Our target is restriction endonuclease subunit R, from Bacteroidota.

Target sequence: MLQPLNLPPYPFKITDENGQLFLFDEIRKKEVVLTPEEWVRQHFVQYLIREKNYPRSLIRLEGGLRLHGRARRSDIVVFNNLGEKVLLVECKAPSVKINQSVFDQIARYNMVHRIALLAVTNGLQHYYCRIDHHNESFDFIEALPDYQ

Starting minibinder: DEERAKALAKGDISELEKFFTPENLADDKAFSLLFAAIAKMEDEKKFDELVKAFDEKMGNVLEPEEAKGAKLMMKIIYAMFAAGKQEKLRKKQQ

The two are predicted to dock like this:
């Protein structure tokens, strides 16, 4: 079992196949290799669903985000019922310190897609930013708002 | 490239302004170096000058909404990481 996080514990289906751990991903409906980063991502998905009432059907994981020949790490993207992207979450392993470099990919993505809620987490520290693109303003918030 | 990395590491506003081109904003390494330099800026007046320089050099080159997005991300990085701001944010969230 990977380390405890600063998120509620959630039940997961974990299997061991020849010394490699797998976790059943309820969003993608498949088993994924259980890495420290995936541990954080799967917890944050459950946090969104169970604590913040985000509908499962509006959550997308790892959309194959490639930037000019570079493989992208998996992100969580949440949509609203109008098909607009409303939340972007960048997940890192707990051992990764949250500094400016963690924001580089989310920042570049958001220059184009202009999503109003950004989250960066390593499972131990969480940073949230709400952006008003029209007024060119932002604020750091302590928790994500519930799904509307 | 190595010359751009050296210029950005010095934190000189005139060198940072030369960074504002479509080619550099599209380059992952150059983009990351720019934001690393912004995260280390200690003088808010110099940061404000950098933002103005961005508007002047890129305002007619980028689509208006893309330019607004870039400025906003620069301001977010500065507010979050520059010169003790991350510590101030953490204390406020106590």
């Amino acid at each position: 079992m990977l380390q405890p996080l600063n998120l509620p514990p959630y039940p997961f289906k974990i299997t061991d196949e020849n010394g490699q751990l797998f976790l059943f991903d309820e969003i993608r409906k498949k088993e994924v290799v259980l890495t420290p980063e995936e541990w954080v991502r799967q917890h944050f998905v459950q946090y969104l669903i169970r604590e913040k009432n985000y509908p499962r059907s509006l959550i997308r994981l790892e959309g194959g985000l490639r930037l000019h020949g570079r493989a992208r790490r998996s992100d969580i993207v949440v949509f609203n019922n109008l098909g607009e992207k409303v939340l972007l979450v960048e997940c890192k392993a707990p051992s990764v310190k949250i500094n400016q470099s963690v924001f580089d990919q989310i920042a570049r993505y958001n220059m184009v897609h202009r999503i109003a809620l950004l989250a960066v987490t390593n499972g131990l520290q969480h940073y949230y930013c709400r952006i008003d693109h029209h007024n060119e303003s932002f604020d750091f918030i302590e928790a994500l708002p519930d799904y509307q | 490239d190595e010359e751009r990395a050296k210029a950005l590491a010095k934190g000189d506003i005139s060198e940072l302004e030369k960074f504002f081109t479509p080619e550099n904003l599209a380059d992952d390494k150059a983009f990351s170096l720019l934001f690393a330099a912004i995260a280390k800026m200690e003088d808010e007046k110099k940061f404000d000058e950098l933002v103005k320089a961005f508007d002047e050099k890129m305002g007619n080159v980028l689509e208006p909404e893309e330019a607004k997005g870039a400025k906003l991300m620069m301001k977010i990085i500065y507010a979050m990481f520059a010169a003790g701001k991350q510590e101030k944010l953490r204390k406020k969230q106590q």

Every structure and every shift in binding here comes from computation, with nothing measured.

## Step 1: A70D+A79T

We begin with two alanines on binder helix 5. A70 rests against the target's M111, and A79 against its F138 and F140. The result is a large predicted loss, with no reliable binding mode. Presumably these greasy spots have little tolerance for larger, more polar side chains. The starting design remains our template, the best design so far, on which each step builds.

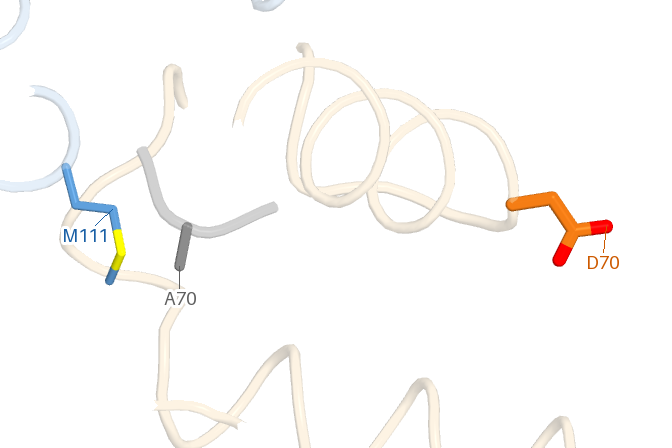
A70D, overlaid on the earlier pose, with the old side chain gray, the new one orange and target M111 blue. Throughout, dashed lines are the polar contacts of just the one model drawn; a bond that most other predictions lack is treated as absent in the text.

## Step 2: I76D+K92Y

I76 nestles among the target's C129, I131, F138 and F140, while K92 just grazes its E142. The modelled interaction gets much weaker, and the binder's placement becomes uncertain. I suspect the cost of burying aspartate in a hydrophobic patch, though we cannot separate the mutations. We keep neither.

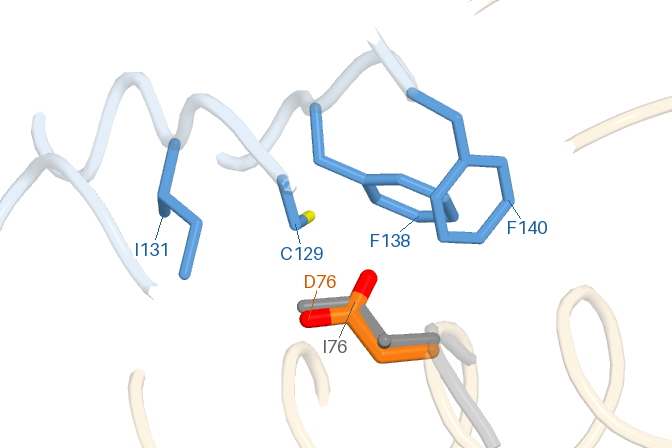
I76D, overlaid on the earlier pose, with target C129, I131, F138 and F140.

## Step 3: F81Y+L89F

Now take F81, which lies against target N99, Q100 and F103, and L89, which meets target F140. The predicted effect is negative, so the template stands. We have no dependable structure to inspect, but the added hydroxyl or the bulkier ring may fit poorly.

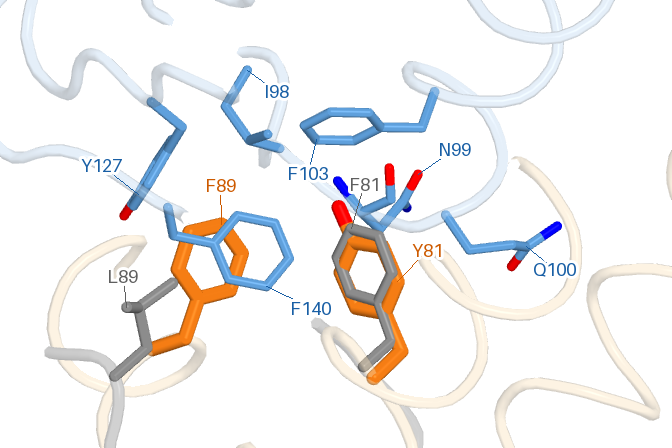
F81Y+L89F with target I98, N99, Q100, F103, Y127 and F140.

## Step 4: A70K+L89Q

These mutations revisit A70, beside the target's M111, and L89, beside its F140. We get a predicted loss and drop both. The model cannot place this binder with confidence, plausibly because polar groups now face nonpolar partners.

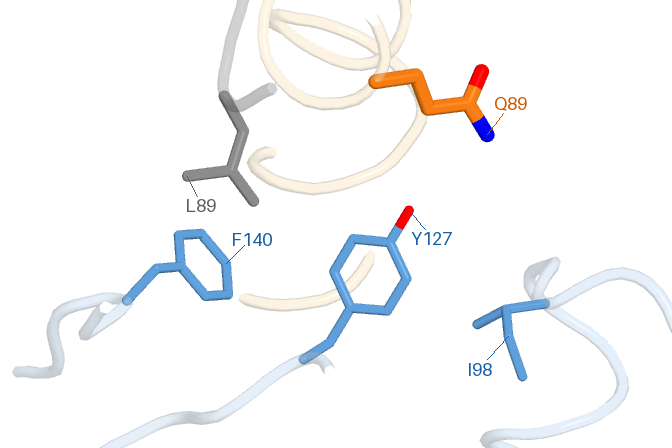
L89Q, overlaid on the earlier pose, with target I98, Y127 and F140.

## Step 5: L25A+I76A+M80A

L25 hydrogen-bonds through its backbone to target R108. I76 sits in the target's patch around I131 and F138, and M80 touches its F103 and F140. With alanines here, the modelled interaction gets weaker, and no clear arrangement emerges. Trimming I76 and M80 probably removes useful hydrophobic surface, although L25A could contribute. The template is unchanged.

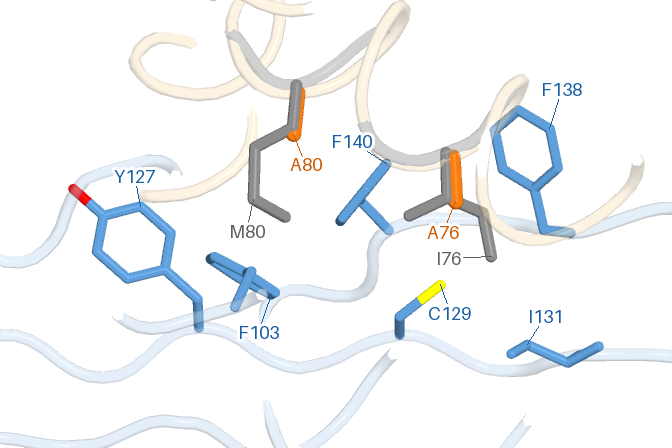
I76A+M80A with target F103, Y127, C129, I131, F138 and F140.

## Step 6: D28W+G69W+R90H

D28, in a binder loop, forms a salt bridge with target R108. G69 only brushes the target's M111, as R90 does its Q125 and Y127. Together the mutations bring a predicted gain and become the template.

W28 lies against target R108 and M111, and W69 reaches target R114, I115, I131 and H133. H90 contacts the target's Y127 and hydrogen-bonds to its Q125. The added packing seems to outweigh losing the salt bridge, the backbone bonds from binder L25 and A26 to R108, and binder F31's contact with target A107. No single mutation can claim the credit.

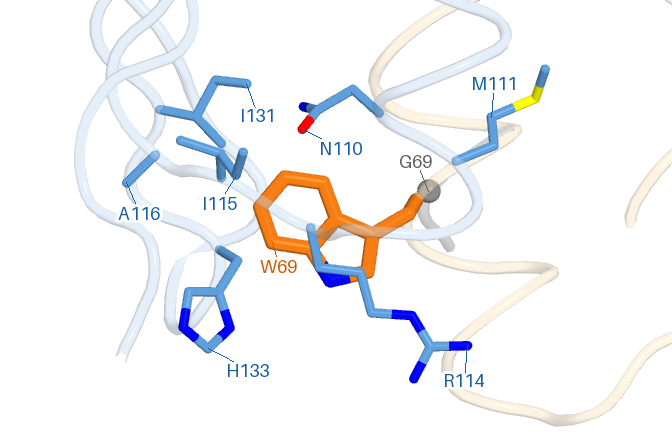
G69W with target N110, M111, R114, I115, A116, I131 and H133.

## Step 7: F31L+W69D+F81Y

F31 touches target M111, W69 covers the patch we just met, and F81 still meets target N99, Q100 and F103. The predicted effect is strongly negative, and we discard the set. No trustworthy complex remains. Putting a charge near the target's isoleucines may be costly, but remember that F81Y also featured in an earlier predicted loss.

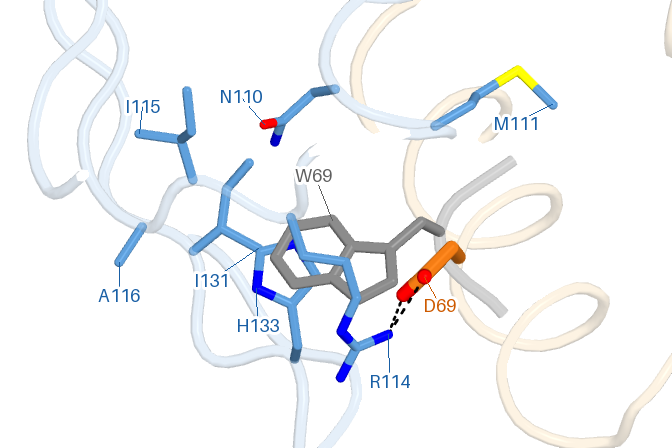
W69D with target N110, M111, R114, I115, A116, I131 and H133.

## Step 8: E66Y+M73W

Staying on helix 5, E66 skims the target's M111 and R114, while M73 contacts its A107, M111 and L118. The modelled interaction gets stronger, and we carry both mutations forward.

Y66 settles against target M111, and W73 spans target I106, A107, L118 and I131. Elsewhere, binder Q93 gains a hydrogen bond to the backbone of target H126, while binder S32 loses its bond to target D104, and W69 leaves I131. The aromatic rings probably cover this largely nonpolar surface more fully.

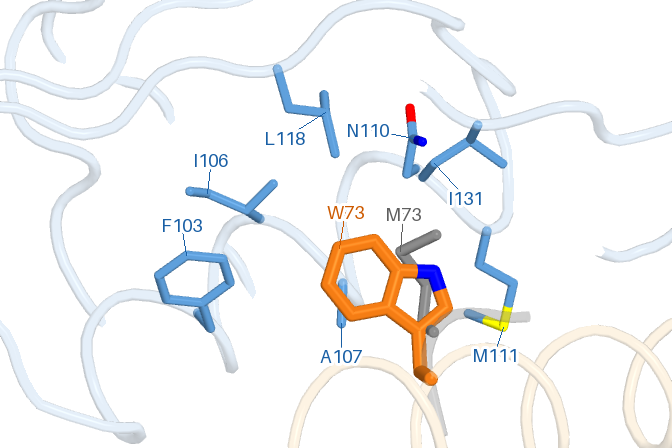
M73W with target F103, I106, A107, N110, M111, L118 and I131.

## Step 9: F35K+H90N

In this template, F35 on helix 3 makes only glancing contact with target Q100, D104 and A107, and H90 leans on target Q125. A large predicted loss follows, so neither mutation stays. The binder has no convincing placement. Either ring may matter, but such modest contacts do not explain the size of the drop.

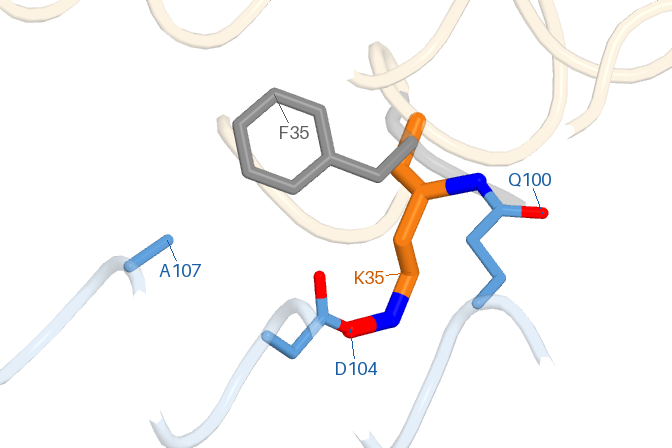
F35K with target Q100, D104 and A107.

## Step 10: D27W+A39E+A79E

D27 has no consistent partner here, A39 touches target Q100, and A79 faces target F138 and F140. The modelled interaction becomes far weaker, leaving the geometry unresolved and the template as it was. A glutamate pressed against phenylalanines is a likely cause, which would fit the earlier result with threonine at 79.

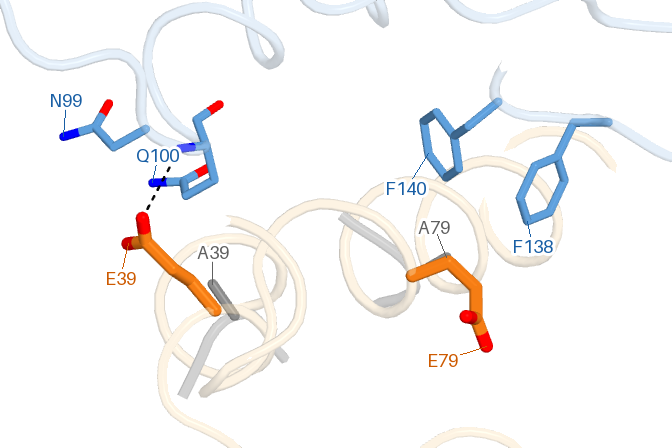
A39E+A79E with target N99, Q100, F138 and F140.

## Step 11: W69N+Q86F

By now W69 lies against target A107 and M111, hydrogen-bonding to the A107 backbone. Q86, on helix 6, bonds to the backbone of target I98 and touches target Y127. The predicted effect is positive, and this variant takes over as template.

N69 hydrogen-bonds to the target's M111 backbone and contacts M111 and R114, while F86 sits against I98 and Y127. Binder W28, A70 and L72 also pick up contacts. My reading is that phenylalanine suits its hydrophobic neighbours, while asparagine can donate a hydrogen bond that aspartate could not. Either mutation might drive the change.

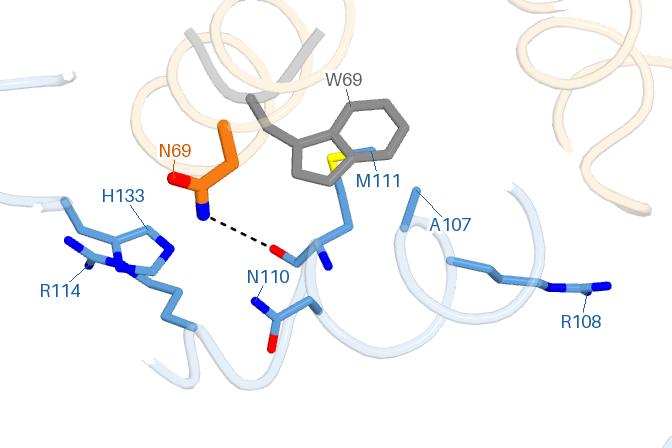
W69N with target A107, R108, N110, M111, R114 and H133.

## Step 12: F81N+K92Y

F81 retains its place against target N99, Q100 and F103, and K92 now makes a salt bridge with target E142. Here the predicted loss is large, and we keep the template. N81 finds no lasting partner, Y92 turns to target Q125, and binder W28, N69 and K75 shed contacts. Losing the ring's packing, the charge pair, or both could account for it.

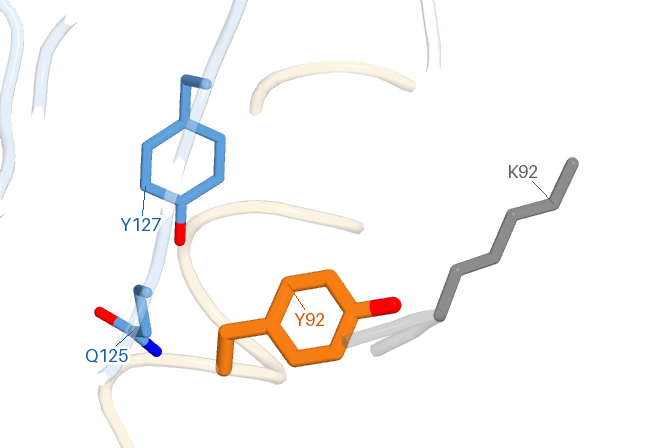
K92Y with target Q125 and Y127, the old binder overlaid on the new pose.

## Step 13: F35L+A36V

Back on helix 3, F35 rests on target D104, and A36 scarcely reaches target Q100. The modelled interaction weakens, so we leave these behind. Yet L35 makes a backbone hydrogen bond to Q100, V36 contacts that same residue, and binder S32 regains its bond to D104. The cost may lie farther away, where binder W73, M80 and K85 lose touch with target M111, Y127 and F140, respectively.

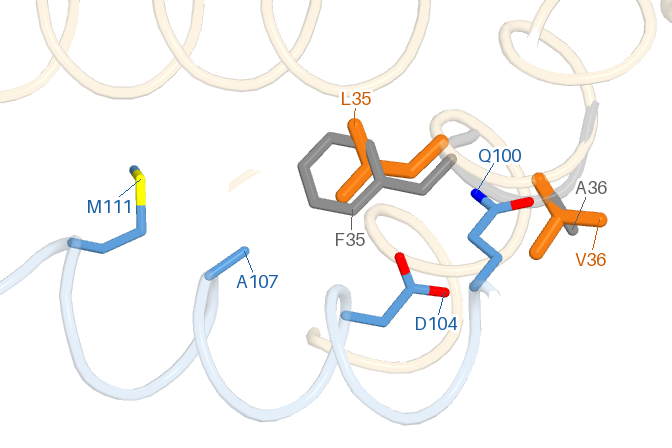
F35L+A36V with target Q100, D104, A107 and M111.

## Step 14: L72M+K92Y

L72 lies along the target strand at E136, S137 and F138, and K92 pairs with target E142. The predicted effect is sharply negative, and the template holds. M72 keeps E136 but trades its other partners for target I131, while Y92 has no stable contact. K92Y has accompanied a large predicted loss each time, which makes it a suspect, though always with another mutation present.

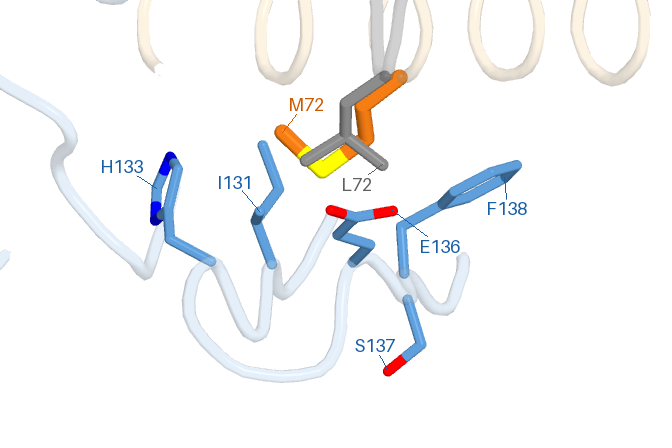
L72M with target I131, H133, E136, S137 and F138.

## Step 15: D1S+A70G+H90R

D1 makes no regular contact, A70 touches target M111, and H90 hydrogen-bonds to target Q125 and Y127. We see a large predicted loss and retain none of these. The binder shifts, and none of the new residues engages the target steadily. Removing the histidine's bonds is a plausible cause, and glycine may also loosen helix 5.

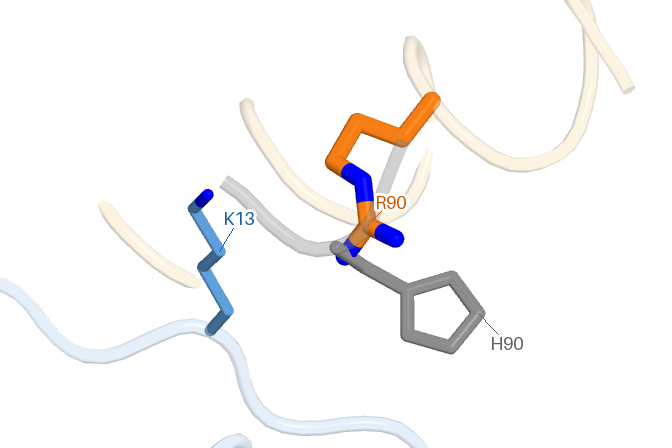
H90R with target K13, the old binder overlaid on the new pose.

## Step 16: F35R+K68E

F35 contacts target D104, and K68 forms a salt bridge with target E136. The modelled interaction gets much weaker, so the template stays. R35 does form a salt bridge with D104, but E68 disengages, probably repelled by E136. A new charge pair apparently cannot make up for what is removed.

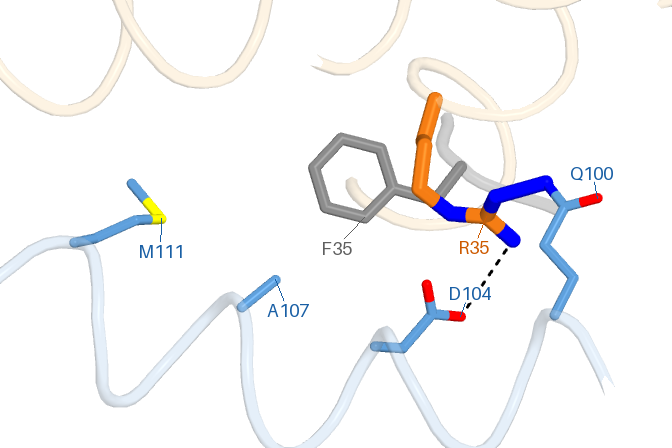
F35R with target Q100, D104, A107 and M111.

## What the predictions favor

The best design comes from step 11. It carries D28W+E66Y+G69N+M73W+Q86F+R90H, with a large predicted gain over the start and a confidently modelled interface.

Final sequence: DEERAKALAKGDISELEKFFTPENLADWKAFSLLFAAIAKMEDEKKFDELVKAFDEKMGNVLEPEYAKNAKLWMKIIYAMFAAGKFEKLHKKQQ

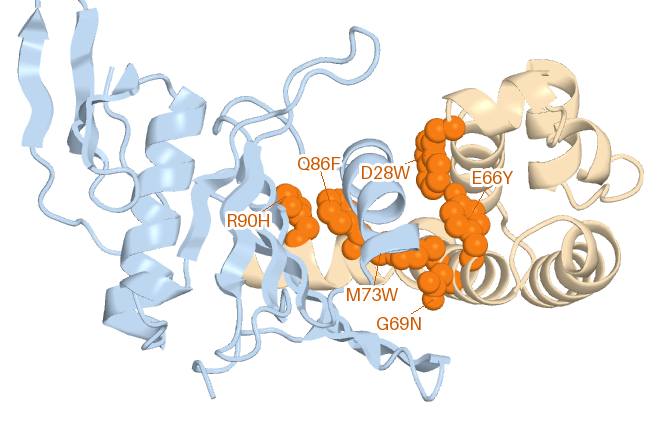
The final complex, with the target pale blue, the binder pale orange and side chains that differ from the start as orange spheres.

So what does this target want? Mutations always came in groups, so individual preferences are inferences. The predictions favor a hydrophobic face on binder helix 5: tryptophan at 73 for the target's A107, L118 and I131; L72, I76 and M80 for its surface around F138 and F140; and phenylalanine at 81 beside its Q100 and F103. Small alanines suit positions 70 and 79.

Around that core, they favor aromatic rings at binder 28 and 66 near target M111, at 35 near target D104, and at 86 near target I98 and Y127. Polar residues fit where they have partners: binder N69 with the target's M111 backbone, H90 with its Q125 and Y127, and K68 and K92 with its E136 and E142.

They disfavor putting charges on the hydrophobic face, trimming its large side chains, and placing an acid opposite target E136. Above all, avoid adding a local contact at the expense of packing across the rest of the interface.